# Mutating a nanobody against excinuclease ABC subunit B

The target was excinuclease ABC subunit B from Roseobacteraceae, possibly just one domain of it.

Target sequence: MLKPLILLLTALTLTACTPLQNCTYRATRDFRALEHDIRETEEALSRGYRIERRTVPRRIFTTCVRRDPATQKPITFPCRDTVFRTETIRIPINRAVEARKLAEYRAALPAAQARAVAGTRQCEAAYPEDA

Starting nanobody, numbered sequentially rather than by an antibody scheme: QVQLQESGGGLVQSGGSLRLSCAASRNISSFYRMGWYRQAPGNQRELVASISFVGVINYVDSVKGRFTISRDIAENTVYLQMNSLNPEDTAVYYCKGRPWFGSPSETYWGKGTQVTVSS

Folding the sequences together gives this model.
């Protein structure tokens, strides 16, 4: 009985898109990921570090309210809470390692592009309504 | 909000050339397909040329060999080079962008640029 829930969740993500959009997005997935990796590696080599964004819990001091048992009036007191923050982290690089990664990504790019082109043409043949 | 702005239209003699530009207010990689459409008075808007994210190009038959669509991702611009123009090419030319996500109603159009070809 778990499959119906999974299908419902995937249906919600697809309701705004046409079949051509979905087909083309899937067909270009590897190419888009590889271009992203090339760009990230080029930028890392240019600036000397990688950027990573993490959502981390942080303990903060804030003000809470409780009821004074003697007076029944609200009183404030310091308390701790956990909130989630997005942090940008700079990760040092090894330039030789990053240069090797870049060369590997660039070597893979022509084949990924050829598959993306072939897949896009197939999508357009299957869903020709929207050029 | 995405805005598309055409430029490069004007008056040209038959046999002449024009280059249209469509500047986008955000990265054109956010579109899975961009293209040029034209509308002459009394006619429906028709496709002229389109280019996909990966560079797959389509032309209407009447412009094949005369028009060339291209793009510059770094400049967020799509171009239409129009050569060997004739009076039948006279129209308002519109830039269109189709984003990766959204219904067909989320298609983006420019305001258009007039191209007039005199005999």
């Amino acid at each position: 009985m778990l499959k119906p829930l999974i299908l419902l969740l995937t249906a919600l993500t697809l309701t705004a898109c046409t079949p051509l959009q979905n087909c083309t997005y899937r067909a270009t997935r590897d190419f888009r990921a590889l271009e992203h990796d090339i760009r990230e590696t080029e930028e890392a080599l240019s600036r000397g570090y990688r950027i990573e964004r993490r959502t981390v819990p942080r303990r903060i001091f804030t003000t809470c309210v409780r009821r004074d048992p003697a007076t029944q009036k609200p009183i404030t007191f310091p308390c701790r809470d956990t909130v989630f923050r997005t942090e940008t982290i700079r990760i040092p690089i090894n330039r030789a390692v990053e240069a090797r990664k870049l060369a590997e990504y660039r070597a893979a790019l022509p084949a990924a592009q050829a598959r993306a082109v072939a897949g896009t043409r197939q999508c357009e043949a299957a869903y020709p309504e929207d050029a | 909000q995405v805005q598309l702005q055409e430029s490069g239209g004007g008056l040209v003699q038959s046999g002449g050339s024009l280059r249209l530009s469509c500047a986008a207010s955000r990265n054109i990689s956010s579109f899975y397909r961009m293209g040029w459409y034209r509308q002459a008075p009394g006619n429906q808007r028709e496709l002229v040329a389109s280019i996909s994210f990966v560079g797959v190009i389509n032309y209407v038959d009447s412009v094949k060999g005369r028009f060339t669509i291209s793009r510059d991702i770094a400049e967020n611009t799509v171009y239409l080079q129009m050569n060997s123009l004739n009076p039948e090419d006279t129209a308002v030319y519109y830039c269109k962008g189709r984003p990766w996500f959204g219904s067909p109603s989320e298609t983006y159009w420019g305001k258009g640029t007039q191209v007039t070809v005199s005999s």

All structures and binding changes came from computer prediction, not from measurements in the lab.

## V54A and W100F

The predicted affinity class for V54A with W100F was compromised, and the variant had no reliable binding position. In the starting nanobody, V54 in CDR2 had nestled among target T28, F31, A116, V117 and T120, while W100 in CDR3 lay against target T24, Y25, T28 and R32. Both replacements were smaller and may have left these helical surfaces poorly covered, though their effects could not be separated.

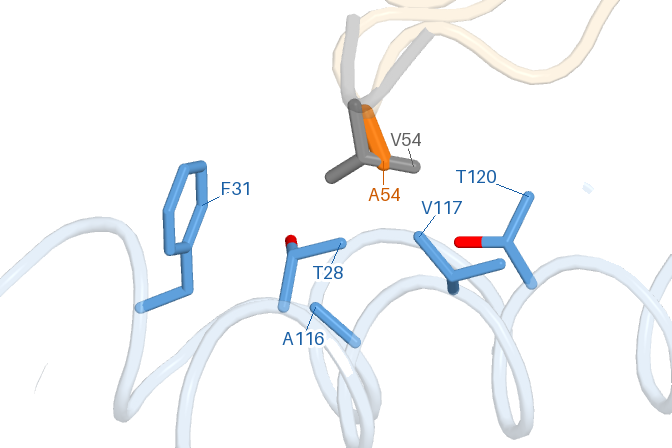
V54A, overlaid on the earlier pose, near target T28, F31, A116, V117 and T120, with the old side chain gray, the new one orange and target residues blue. Here and below, any dashes link polar atoms that lie close in one sampled model; the text follows the consensus of the predictions, so the two can differ.

## F101R

In a word, the prediction for F101R was worse. The CDR3 phenylalanine had rested against target Y25, and with arginine the model could not place the nanobody with confidence. Losing the contact between rings may have mattered in this background.

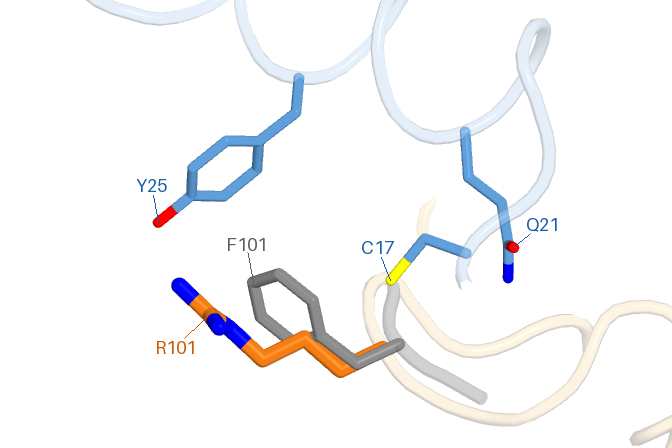
F101R beside target C17, Q21 and Y25.

## R33L and P99Q

The R33L and P99Q substitutions reduced predicted affinity, leaving the binding mode uncertain. R33 in CDR1 had formed a salt bridge with target E124, and the backbone of P99 in CDR3 had hydrogen-bonded to target Q21. Leucine cannot pair with a charge, and removing proline may have loosened the loop.

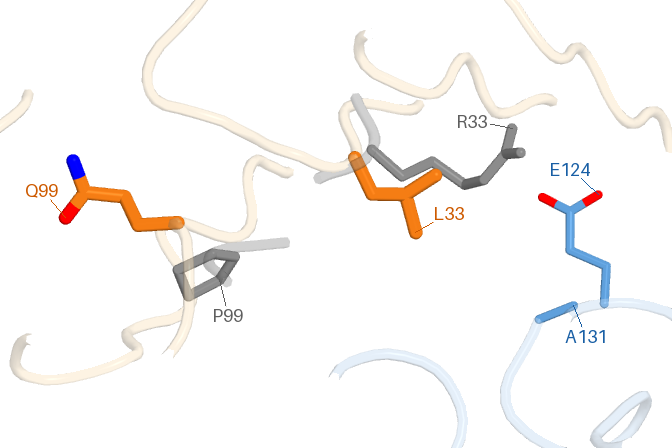
R33L and P99Q with target E124 and A131.

## Y32L and V54I

Introducing Y32L and V54I lowered predicted binding, and no convincing complex emerged. Y32 in CDR1 had leaned on target Q21 and hydrogen-bonded to target D130, a bond that a leucine side chain cannot make. Isoleucine may also have crowded the space that V54 filled between the target's helices.

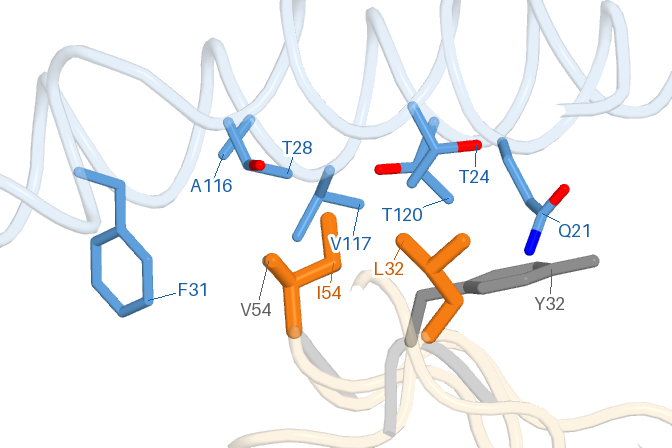
V54I and Y32L, overlaid on the earlier pose, with target Q21, T24, T28, F31, A116, V117 and T120.

## S103K

For S103K, the computed affinity class was essentially unaltered. This CDR3 residue hydrogen-bonded to target A16 backbone to backbone both before and after, which probably explained why the side chain mattered little. The nanobody's V54 gained a backbone hydrogen bond to target Q113, but the starting sequence remained the best design so far.

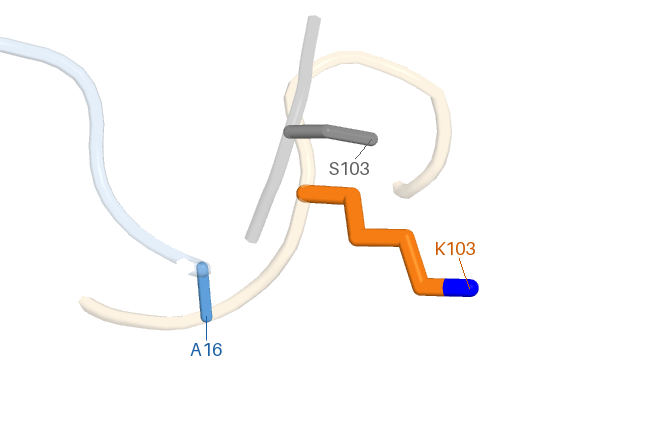
S103K next to target A16.

## N58F

If I had to sum up the prediction for N58F in a word, it would be worse. N58 in CDR2 had only grazed target E124, yet the variant could not be positioned reliably. A bulky, nonpolar ring may have been a poor neighbour for that carboxylate, though so faint a contact explained little.

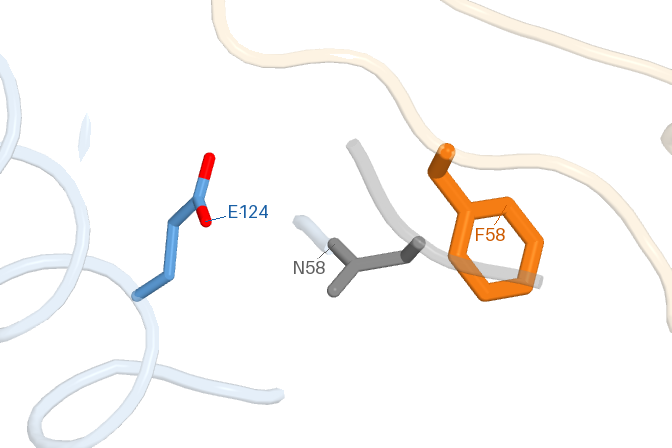
N58F near target E124.

## V54K

The V54K substitution reduced modelled affinity and left no trustworthy pose. It put a long, charged side chain where the nanobody's valine had met target F31, A116 and V117. Burying a charge in such nonpolar surroundings is costly, which was the likely problem.

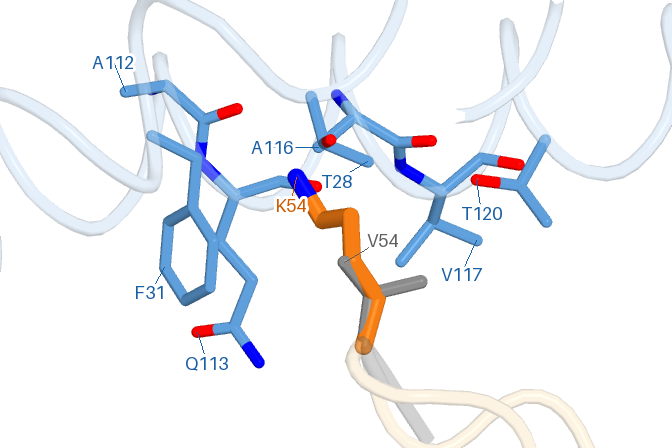
V54K, overlaid on the earlier pose, among target T28, F31, A112, Q113, A116, V117 and T120.

## Y32L and F101Q

Introducing Y32L with F101Q lowered expected binding, and the placement became uncertain. The nanobody gave up two rings at once, Y32 against target Q21 and D130, and F101 against target Y25. Either loss could have been responsible.

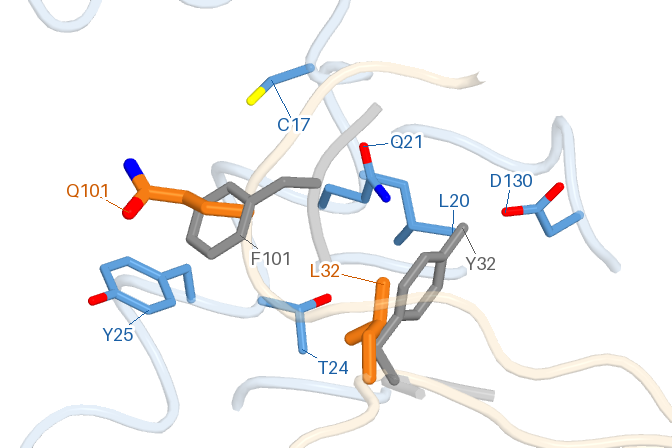
Y32L and F101Q with target C17, L20, Q21, T24, Y25 and D130.

## R98Q and G102F

R98Q with G102F fell in the compromised class for predicted affinity, with no dependable complex. In CDR3, R98 had formed a salt bridge with target D130, and G102 had brushed target A16, C17 and Q21. Glutamine removed the charge, while phenylalanine may have been too large for a position that glycine had occupied.

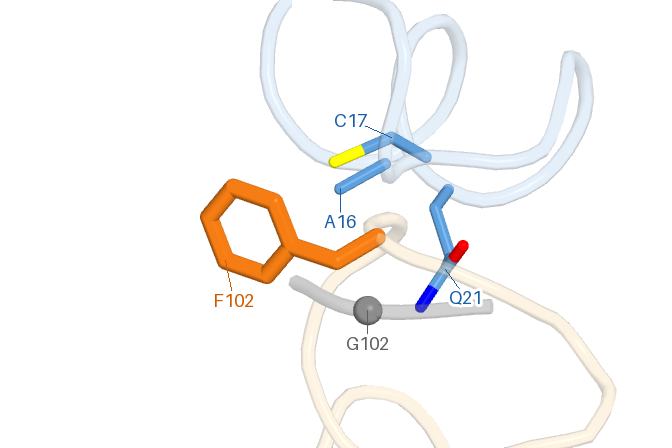
G102F, overlaid on the earlier pose, near target A16, C17 and Q21.

## S52L

My one-word summary of the prediction for S52L would be better, and it became the best design so far. The CDR2 serine had skimmed target T120, and leucine only lightly touched target T120 and E124.

The larger changes lay elsewhere. The nanobody's Y32 shifted its packing from target Q21 to T24 and gained a hydrogen bond to target E124, while F53 reached target E35. Meanwhile, R33 lost its salt bridge to target E124, and V54 came away from target T120. I read this as a resettling of the interface rather than a direct grip by leucine.

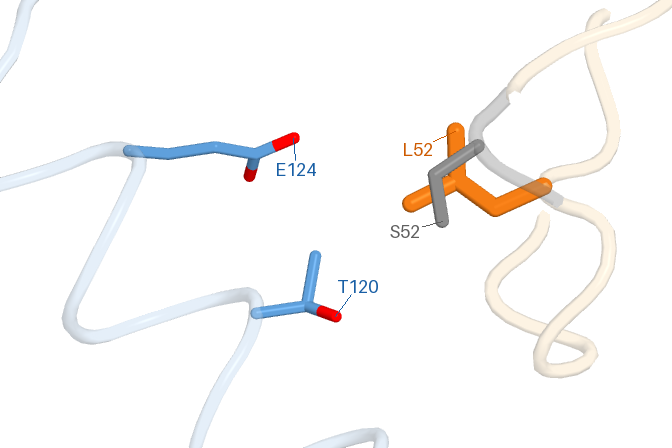
S52L beside target T120 and E124.

## W100Y

The W100Y substitution, added to S52L, greatly enhanced predicted affinity and was carried forward. Tyrosine covered the same target residues as tryptophan, T24, Y25, T28 and R32, and the backbone of the nanobody's P99 regained its hydrogen bond to target Q21. A smaller ring with a polar hydroxyl may have suited this partly polar helix face, although the contacts did not account for so large a gain.

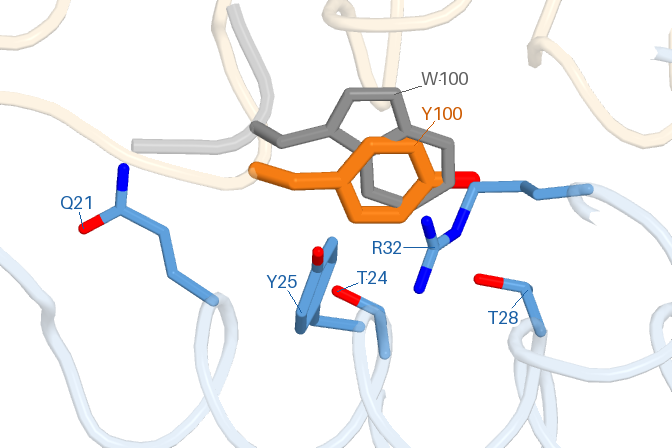
W100Y with target Q21, T24, Y25, T28 and R32.

## S29T and G55N

Introducing S29T and G55N sharply lowered predicted binding, and the model lost confidence in the pose. S29 in CDR1 had made only glancing contact with target R32 and R39, as had G55 in CDR2 with target Q113. Those contacts offered little explanation, but the glycine may have permitted a tight turn beside V54.

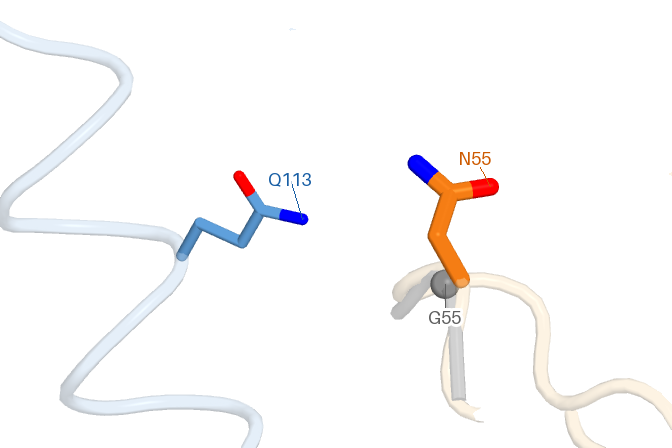
G55N near target Q113.

## V56I and F101R

The predicted affinity class for V56I with F101R was improved, and both joined S52L and W100Y in the best design so far. In CDR2, V56 had by then been packing only against target V117, whereas the longer isoleucine also reached target R121. The nanobody's V54 recovered its contact with target T120.

R101 kept the phenylalanine's contacts with target C17 and Y25 and added a hydrogen bond to target N22, as arginine can pack with its stem and bond with its tip. F101R alone had fared worse in the starting design, so its effect apparently depended on the other mutations, or V56I supplied the gain.

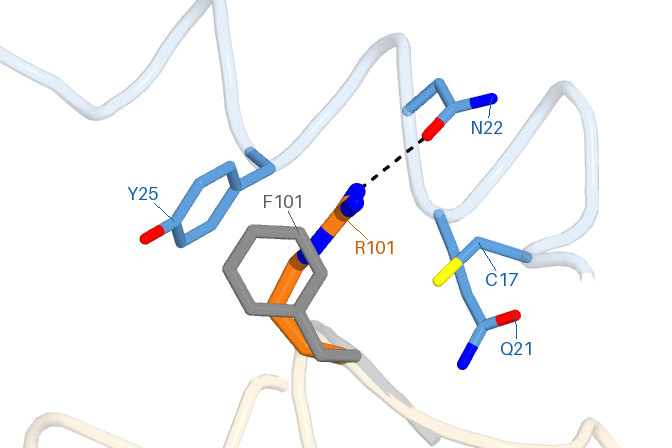
F101R with target C17, Q21, N22 and Y25.

## V54I and S103K

I would sum up the prediction for V54I with S103K as much worse, with no credible pose. The nanobody's V54 had fitted against target F31, A116, V117 and T120, its backbone bonded to target Q113, while S103 merely brushed target Q21. Since S103K had been neutral earlier, I suspected isoleucine's extra bulk, but the background had changed and V54I was never tried alone.

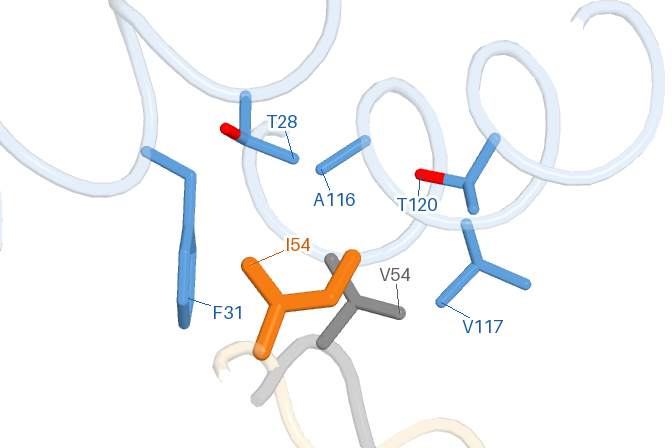
V54I among target T28, F31, A116, V117 and T120.

## L52V and Y100H

The L52V and Y100H substitutions greatly reduced computed affinity and left the complex poorly defined. Histidine offered a smaller, more polar ring to the target helix from T24 to R32. Shortening the nanobody's L52, which lay lightly against target T120 and E124, may also have undone the earlier resettling.

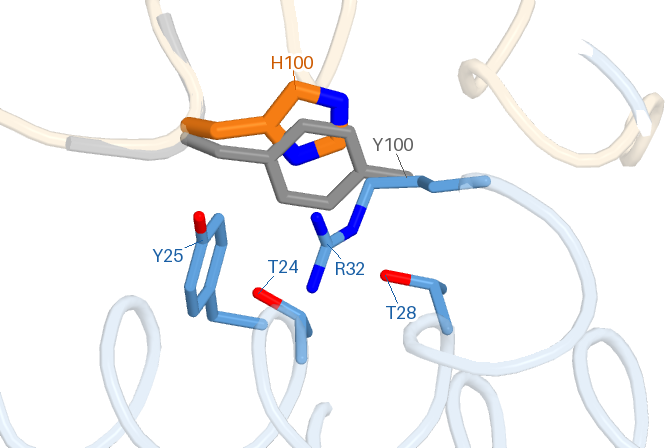
Y100H with target T24, Y25, T28 and R32.

## Y32R and G102S

Introducing Y32R and G102S lowered predicted binding steeply. The new CDR1 arginine still packed against target T24 and turned tyrosine's hydrogen bond with target E124 into a salt bridge. S102 hydrogen-bonded to target Q21, as the glycine backbone had. Elsewhere in the nanobody, I73 gained a backbone hydrogen bond to target R39, and V54 lost touch with target T120. These contacts did not explain the drop, and the new salt bridge was no guarantee of a better design.

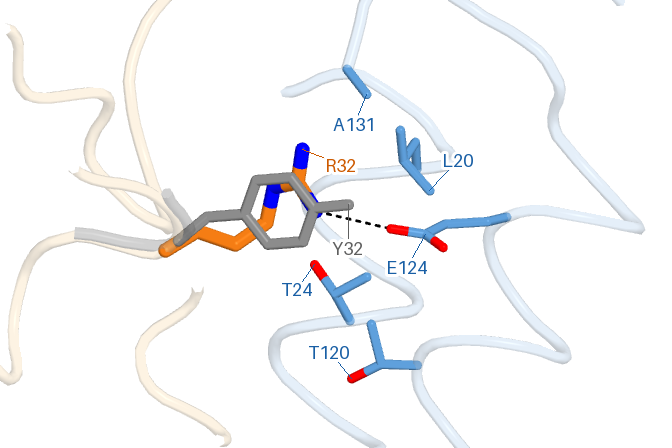
Y32R near target L20, T24, T120, E124 and A131.

## F53L and Y100S

For F53L with Y100S, the predicted affinity class was severely compromised, and the nanobody bound in a different pose. F53 in CDR2 had covered target F31, R32 and E35, and Y100 the adjoining stretch of the same helix. Afterwards, S100 packed only against target Q21, which L53 hardly reached. Removing both rings probably took away the anchors for the original orientation.

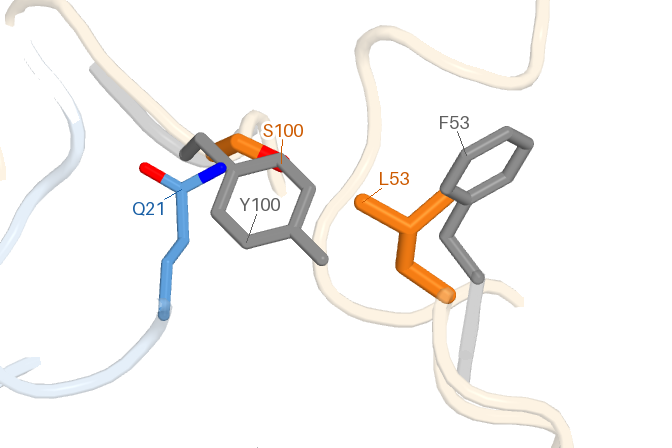
Y100S and F53L near target Q21, with the earlier nanobody overlaid on the new pose.

## What the target wants from a binder

The best design overall carried S52L, V56I, W100Y and F101R. It was predicted to bind far better than the start, through a confidently modelled interface.

Final sequence: QVQLQESGGGLVQSGGSLRLSCAASRNISSFYRMGWYRQAPGNQRELVASILFVGIINYVDSVKGRFTISRDIAENTVYLQMNSLNPEDTAVYYCKGRPYRGSPSETYWGKGTQVTVSS

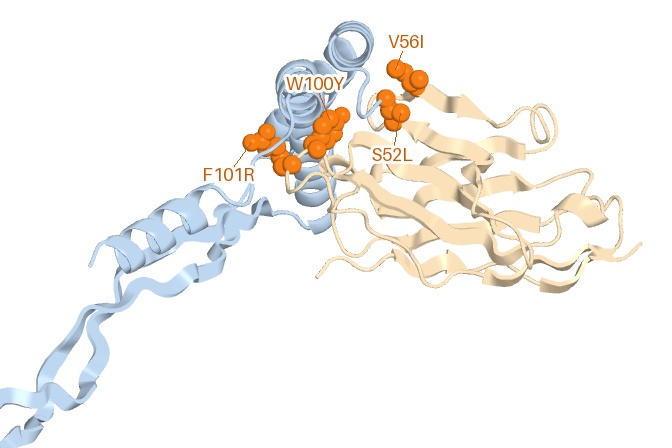
The final complex, with the target pale blue, the nanobody pale orange and side chains that differ from the start as orange spheres.

The predictions favored two aromatic binder residues along the target helix from T24 to E35: F53 and Y100, with tyrosine clearly preferred to tryptophan at 100. They also favored compact, nonpolar side chains in CDR2, with V54 against target F31, A116, V117 and T120, and I56 against target V117 and R121. Leucine at binder position 52 appeared to help indirectly.

Around that core, the favored binder residues mixed packing with hydrogen bonding. Y32 met target T24 and E124, R101 met target C17, Y25 and N22, the G102 backbone bonded to target Q21, and P104 rested on target T18. Support for I56 and R101 came only as a pair.

The predictions argued against lysine at binder position 54 and phenylalanine at 58. Every variant that otherwise changed V54, replaced Y32, G55 or G102, or shrank Y100 also fared worse, although those mutations came in pairs and none could be blamed individually.